# A nanobody against a phage tail terminator-like protein

The target is a phage tail terminator-like protein from Bilophila wadsworthia, possibly one domain of it. Its binding site combines a helical face, including Val13, Lys14 and Leu17, with a loop carrying Thr25, Tyr27, Trp30 and Phe32.

Target sequence: MSKQADYIAECLVKAYLDGGFNLPTAYENWAFSKPGPDEPWAALFLLPDKPRPVTLGPHGEDEHRGILQVDLHYPLNSGTAGINAKYNELASWFTAGRRFIHNGTGVSVRSCGRGRGREDDGWWTVPVSINWYSKLHRGV

Starting nanobody: QVQLQESGGGLVQAGGSLRLSCAASGNISSDEPMGWYRQAPGKEREFVAAILSPDMILYADSVKGRFTISRDNAKNTVYLQMNSLKPEDTAVYYCASLTGGYWGQGTQVTVSS

In silico complex, binder last:
């Protein structure tokens, strides 16, 4: 069970790397030095939710779900064209129904959306939420 | 300021091996998450391998089992060992700092049939 959960996290990080977004990225629990104020960057967070049963019994399946959050940080006072283009790249890559497979574990995208942009710590910041799910065999 | 310098590219026959090196200099941690990308003519740059930690090493499906990423922290150098090379591995290979967003200038790998 915990090895499959580790594969979900690896799958999502690999999917982000495969997307080739070309941003300096802060990964959870890793040291990160923000770039200069004229360079964009991203922060990546994995936000898992509790699994839910899809079928019953000891050989059934549970649906694991959660959010891969990508916080985009772009230079202040430079408009929104750049950050909006990057969001569109993310949304196109993480399109609904897309499935990523890693070590036999599949993770599917339910949706990709964004929140309102705001100034945060000297950056124009847009939170991007990638809702994912994975059906894993119970008891594995 | 960070500089990444790739080396070890060249011409090799299919089935052969090459080892790429990426020497990092400047203000960069010896445990920086590092990766390799490649770009073939007329194609988009694609992910090859990443070492985020000793416990998190990731490979593109097309190279898994044939390529191995490793690092020597004392030399601040990341390696890509490429075995069982195929013509479709022909590309310019780029080393990248994943948190810093720094890229090397690339090294050409050409695999002849």
């Amino acid at each position: 069970m915990s090895k499959q959960a580790d594969y979900i996290a690896e799958c999502l990080v690999k999917a982000y790397l495969d997307g080739g977004f070309n941003l300096p990225t802060a990964y959870e629990n890793w040291a990160f030095s923000k770039p200069g104020p004229d360079e964009p960057w991203a922060a990546l967070f994995l936000l898992p939710d509790k699994p839910r049963p899809v079928t019953l019994g000891p050989h059934g399946e549970d649906e694991h779900r959660g959010i891969l959050q990508v916080d985009l940080h772009y230079p202040l006072n430079s408009g929104t064209a750049g950050i909006n283009a990057k969001y569109n790249e993310l949304a196109s890559w993480f399109t609904a129904g897309r499935r990523f497979i890693h070590n036999g574990t599949g993770v599917s995208v339910r949706s990709c959306g964004r929140g309102r942009g705001r100034e945060d710590d000297g950056w124009w910041t847009v939170p991007v939420s990638i809702n994912w799910y994975s059906k894993l065999h119970r008891g594995v | 300021q960070v500089q990444l310098q790739e080396s070890g590219g060249g011409l090799v026959q299919a089935g052969g091996s090459l080892r790429l090196s990426c020497a990092a200099s400047g203000n960069i941690s010896s445990d920086e998450p590092m990766g390799w990308y490649r770009q073939a003519p007329g194609k988009e740059r694609e992910f090859v391998a990443a070492i985020l930690s000793p416990d998190m090493i990731l490979y593109a499906d097309s190279v898994k089992g044939r390529f191995t990423i490793s690092r020597d922290n004392a030399k601040n150098t990341v390696y890509l060992q490429m075995n069982s090379l195929k013509p479709e591995d022909t590309a310019v290979y780029y080393c990248a700092s994943l948190t810093g967003g720094y890229w090397g200038q690339g090294t050409q790998v050409t695999v002849s049939s």

Numbering is sequential along each chain, rather than by antibody convention. Every structure and binding verdict here is computed, not measured. Each variant makes one mutation in the binder and is compared with the best design so far.

## CDR2 and CDR3

Q: With lysine in place of Leu52, is the binder predicted to become less sticky?

A: Yes, much less. Leu52, in CDR2, rests against the target's Tyr27, whereas the lysine variant finds no reliable binding position. A charge is probably costly in this greasy spot. Leucine stays.

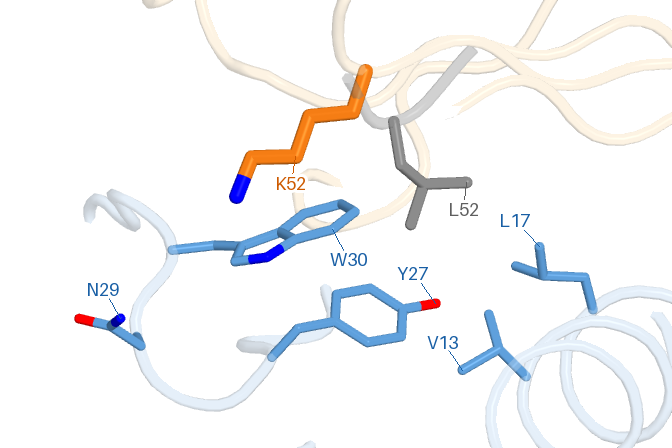
Lysine in place of Leu52 near the target's Val13, Leu17, Tyr27 and Trp30, with the old side chain gray, the new orange and target residues blue. Each close-up shows one of several predicted models, with close polar atoms joined by dashes; the discussion ignores those that don't recur across predictions.

Q: How does predicted binding shift, if at all, with leucine in place of Tyr59?

A: It hardly shifts. Both residues hydrogen-bond to the target's Lys14 through their backbone, which likely makes the side chain secondary. We keep tyrosine.

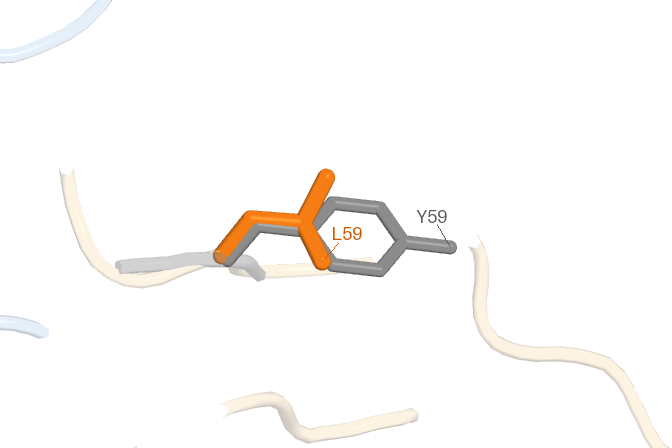
Leucine in place of Tyr59, with no target residue near enough to draw.

Q: What is the computed verdict on serine in place of Thr99?

A: Beneficial, and we adopt it. Like threonine, this CDR3 serine pairs backbone to backbone with the target's Thr25 and touches Tyr27 and Phe32. Losing a methyl group may ease the fit, but the unchanged contacts don't explain the gain.

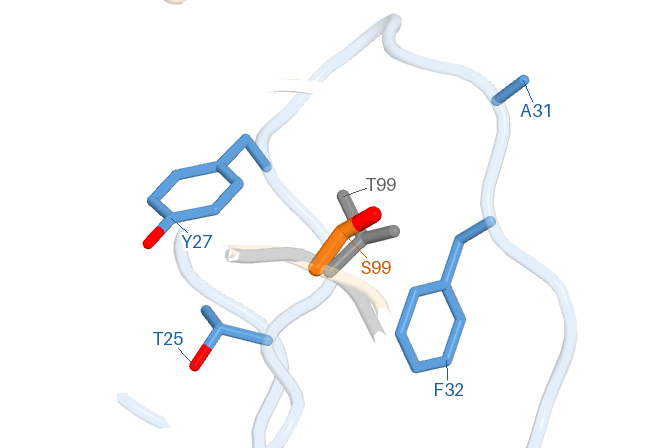
Serine in place of Thr99 beside the target's Thr25, Tyr27 and Phe32.

Q: Does isoleucine in place of Leu52 strengthen predicted binding?

A: Yes, and it joins Ser99 in the best design so far. Isoleucine keeps the target's Tyr27 and also reaches Val13. The binder's Met56 gains Val13 too, while its Asp31 and Pro54 form new contacts with Trp30, although Ser99 loses its backbone pairing with Thr25. Branching closer to the backbone may help the surrounding loops settle.

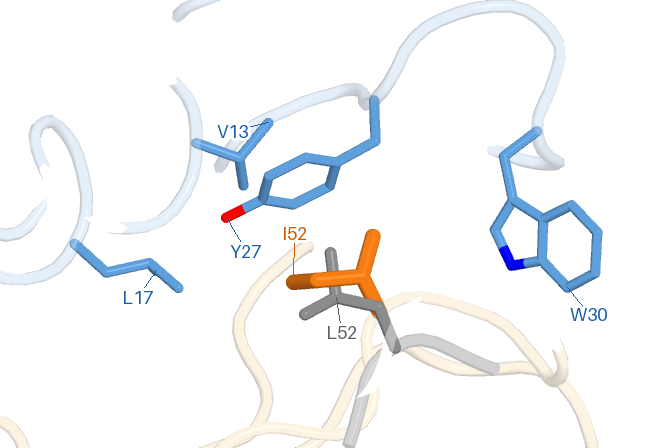
Isoleucine in place of Leu52 among the target's Val13, Leu17, Tyr27 and Trp30.

Q: With tyrosine in place of Pro54, should we expect a less sticky binder?

A: Yes, less sticky. Proline lies against the target's Trp30, while tyrosine makes no lasting contact with the target. Proline's rigid ring may also help shape CDR2, and we retain it.

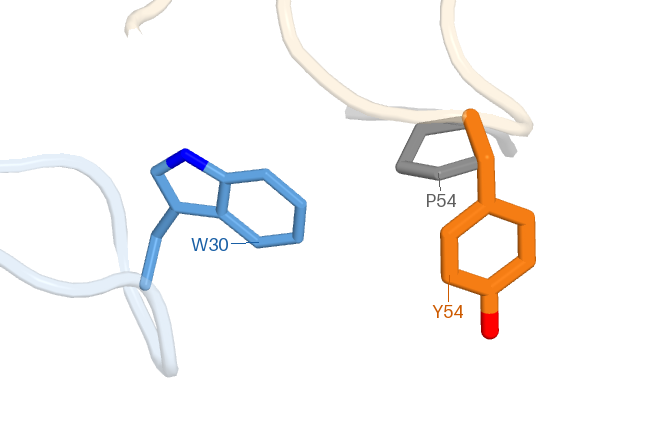
Tyrosine in place of Pro54 near the target's Trp30.

Q: Which way, if any, does modelled binding move with glutamate in place of Gly101?

A: Sharply downward, so glycine stays. In CDR3, glycine only grazes the target's Pro24. Glutamate presses against Asn22, Leu23 and Pro24, but the binder's Trp103 loses its hydrogen bond to Asn22. The added bulk or charge seems to cost more than the new contacts return.

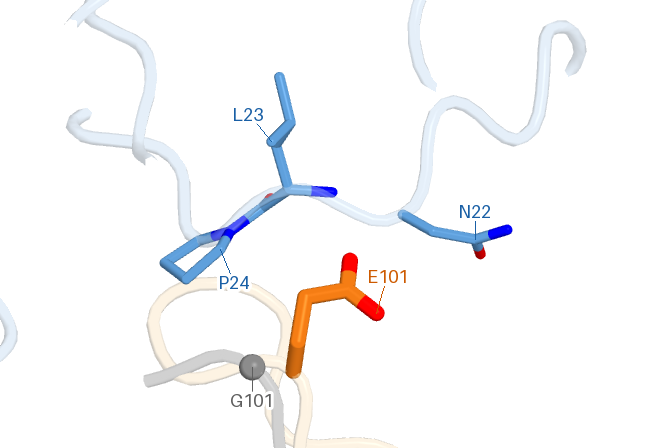
Glutamate in place of Gly101 beside the target's Asn22, Leu23 and Pro24.

## CDR2 beside Tyr27 and Trp30

Q: And the predicted verdict on tyrosine in place of Ile52?

A: Strongly detrimental, and we discard it. Tyrosine adds the target's Leu17 and Trp30 to isoleucine's partners, Val13 and Tyr27. However, the binder's Asp31 loses its hold on Trp30, and its Pro33 comes off Tyr27. The large ring apparently gains contacts at CDR1's expense.

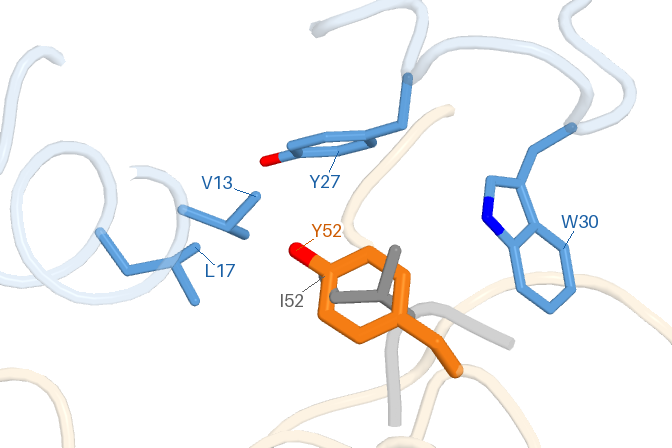
Tyrosine in place of Ile52 among the target's Val13, Leu17, Tyr27 and Trp30.

Q: Is glutamine in place of Ile52 expected to strengthen binding?

A: No, predicted binding is far weaker. Where isoleucine nestles against the target's Val13 and Tyr27, glutamine leaves the complex without a dependable arrangement. Together with lysine, this suggests that the spot resists polar groups, charged or not. Isoleucine stays.

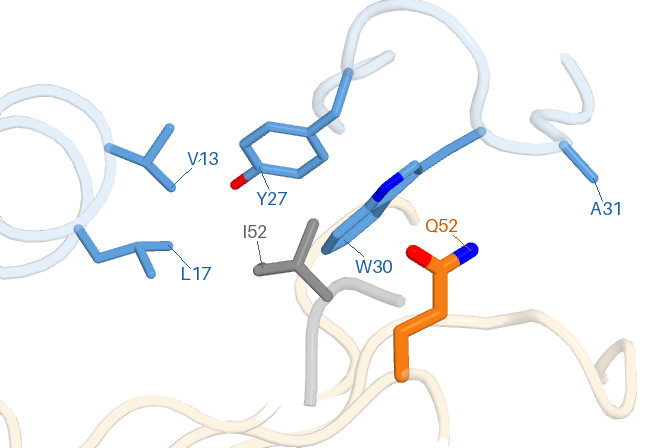
Glutamine in place of Ile52 near the target's Val13, Leu17, Tyr27 and Trp30.

Q: Does threonine in place of Ser53 make the modelled binder less sticky?

A: No, it becomes stickier, and threonine is carried forward. Both residues touch the target's Trp30, and the extra methyl may fit its ring more snugly. The binder's Ile52 loses Val13, so that contact appears dispensable.

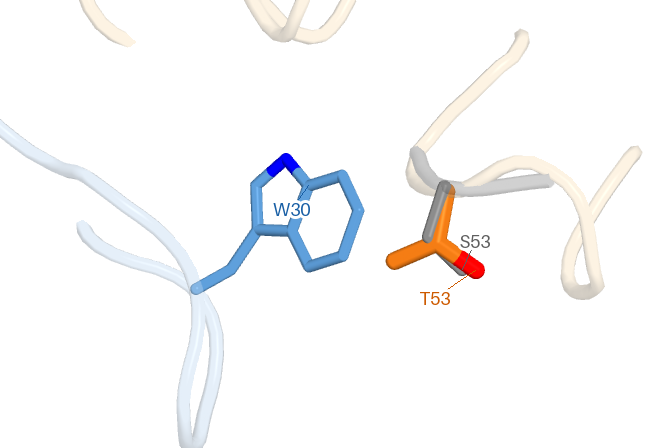
Threonine in place of Ser53 beside the target's Trp30.

Q: What happens to predicted binding with tyrosine in place of Thr53?

A: It falls steeply, and we keep threonine. Tyrosine still lies against the target's Trp30, so the contacts offer no explanation. Its long ring may be hard to accommodate.

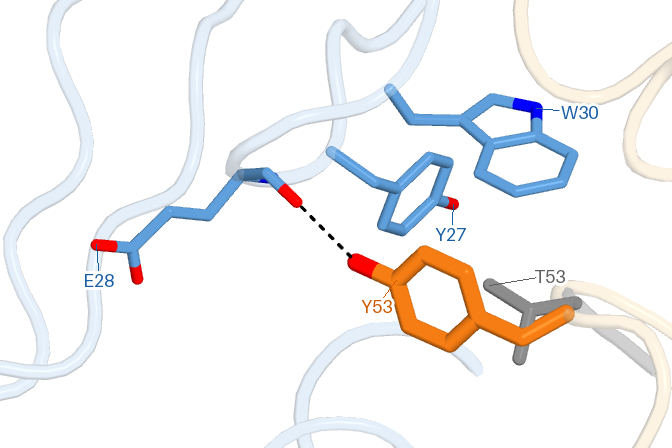
Tyrosine in place of Thr53 near the target's Tyr27, Glu28 and Trp30.

## CDR3 near Pro24

Q: What verdict do the predictions give glutamate in place of Ser99?

A: Detrimental, so serine remains. By now serine hydrogen-bonds to the backbone of the target's Thr25 and touches Phe32. Glutamate keeps a Thr25 bond, adds one to Tyr27 and meets Pro24, but gives up Phe32. The whole binder shifts, and its Asp31 and Pro33 leave Trp30. New contacts elsewhere, including the binder's Phe47 with the target's His102, apparently fail to compensate.

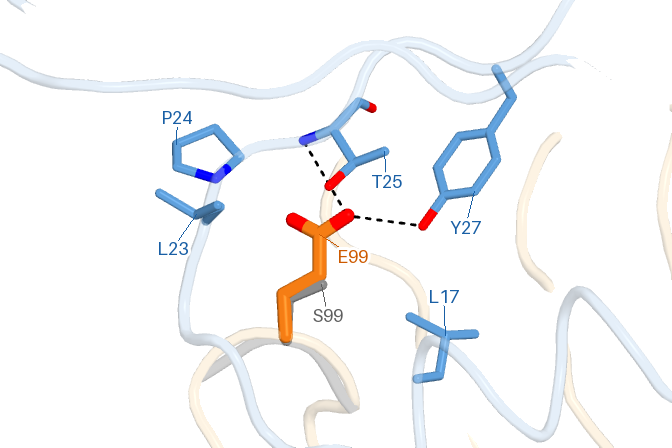
Glutamate in place of Ser99 near the target's Pro24, Thr25 and Tyr27, with the old binder overlaid on the new pose.

Q: Does aspartate in place of Gly101 strengthen computed binding?

A: No, it gets much weaker. Aspartate brushes the target's Asn22 instead of Pro24. Farther off, the binder loses the hydrogen bonds from Tyr37 to Leu17 and from Tyr59 to Lys14, along with Phe47's contact with Asp18. We keep glycine, though two acidic replacements cannot tell us whether charge, size or backbone flexibility matters most.

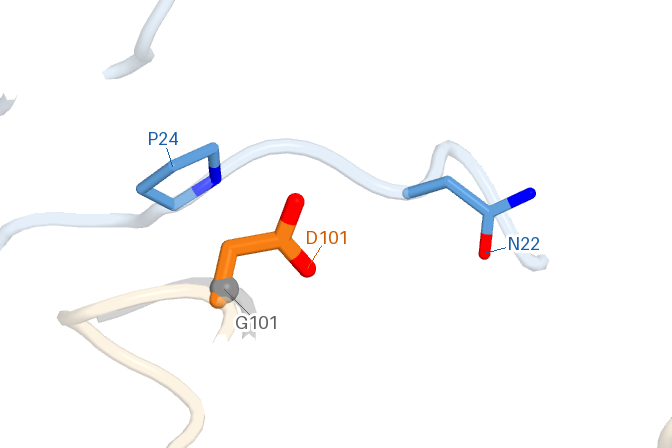
Aspartate in place of Gly101 near the target's Asn22 and Pro24.

## CDR1 and CDR2

Q: With tyrosine in place of Asp31, is the binder predicted to lose stickiness?

A: Yes, a great deal, so aspartate stays. This CDR1 tyrosine preserves both the packing and the backbone hydrogen bond with the target's Trp30, and adds Ala31. The binder's Ile52 gains a backbone bond to Trp30, while its Tyr59 loses the one to Lys14. That exchange may reflect a poorer overall fit, but hardly explains so large a drop.

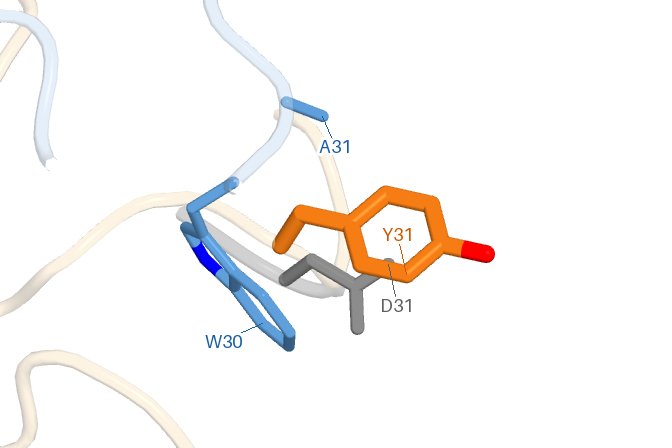
Tyrosine in place of Asp31 beside the target's Trp30 and Ala31.

Q: How, if at all, does expected binding shift with methionine in place of Leu58?

A: It shifts downward, and we retain leucine. In CDR2, leucine spans the target's Glu10, Val13 and Lys14, while methionine misses Lys14. The binder moves, picking up contacts with the target's Leu17, Ser33 and His102, but its Asp31 and Pro33 again leave Trp30. Branched leucine may brace the helix better than flexible methionine.

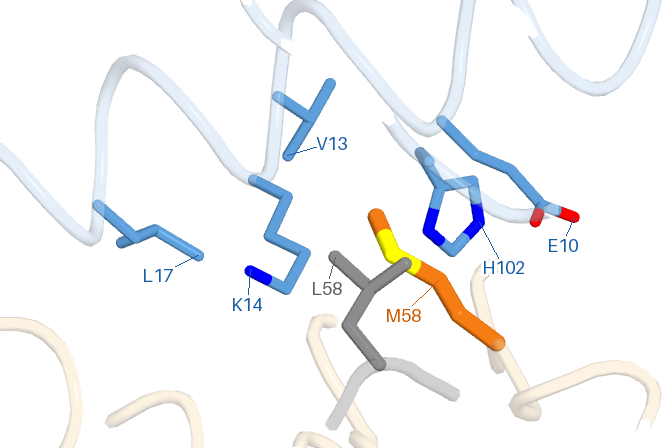
Methionine in place of Leu58 near the target's Glu10, Val13 and Lys14.

Q: What is the modelled verdict on histidine in place of Thr53?

A: Neutral, so threonine stays. Histidine also sits against the target's Trp30. A ring is therefore tolerated here, and tyrosine's trouble may have been its greater size.

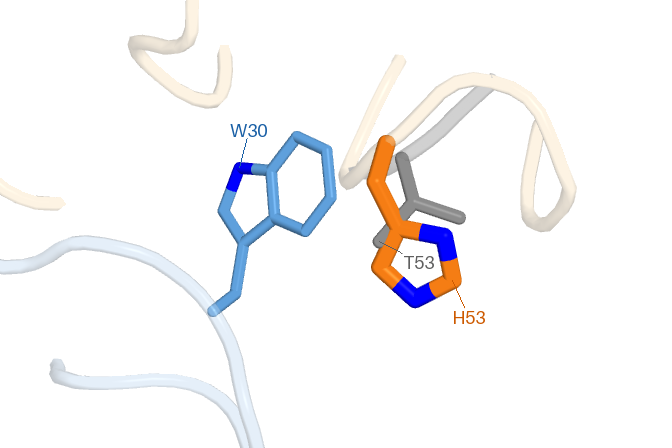
Histidine in place of Thr53 beside the target's Trp30.

## The whole interface

The best design overall carries isoleucine in place of Leu52, threonine in place of Ser53 and serine in place of Thr99. It is predicted to bind far better than the start, with a confidently modelled interface.

Final sequence: QVQLQESGGGLVQAGGSLRLSCAASGNISSDEPMGWYRQAPGKEREFVAAIITPDMILYADSVKGRFTISRDNAKNTVYLQMNSLKPEDTAVYYCASLSGGYWGQGTQVTVSS

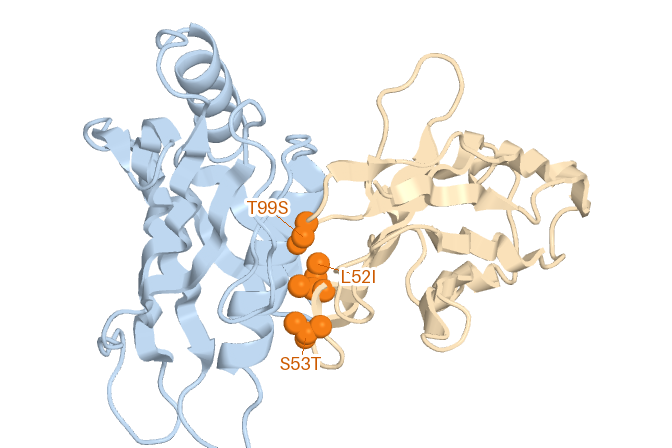
The final complex, with the target pale blue, the binder pale orange and the side chains that differ from the start as orange spheres.

The predictions favor a binder that holds both the target's aromatic loop and its helix. On the loop, the binder's Asp31, Pro33, Thr53 and Pro54 gather around Trp30, Ile52 meets Tyr27, and Leu98 and Ser99 hydrogen-bond to Thr25. On the helix, the binder's Met56, Leu58 and Phe47 supply packing, Tyr37 bonds to Leu17's backbone, and Asp61 and Tyr59's backbone hold Lys14. The binder's Lys64 adds a hydrogen bond to the target's Asn103.

Among the side chains tried, the predictions prefer a branched aliphatic one at binder position 52, threonine or histidine at 53, proline at 54, leucine at 58, small serine at 99 and glycine at 101. Position 59 accepts tyrosine or leucine. They disfavor polar residues at 52, acidic ones at 99 and 101, and tyrosine at 31, 52, 53 or 54. Above all, they argue against extra contacts that come at the price of CDR1's hold on the target's Trp30.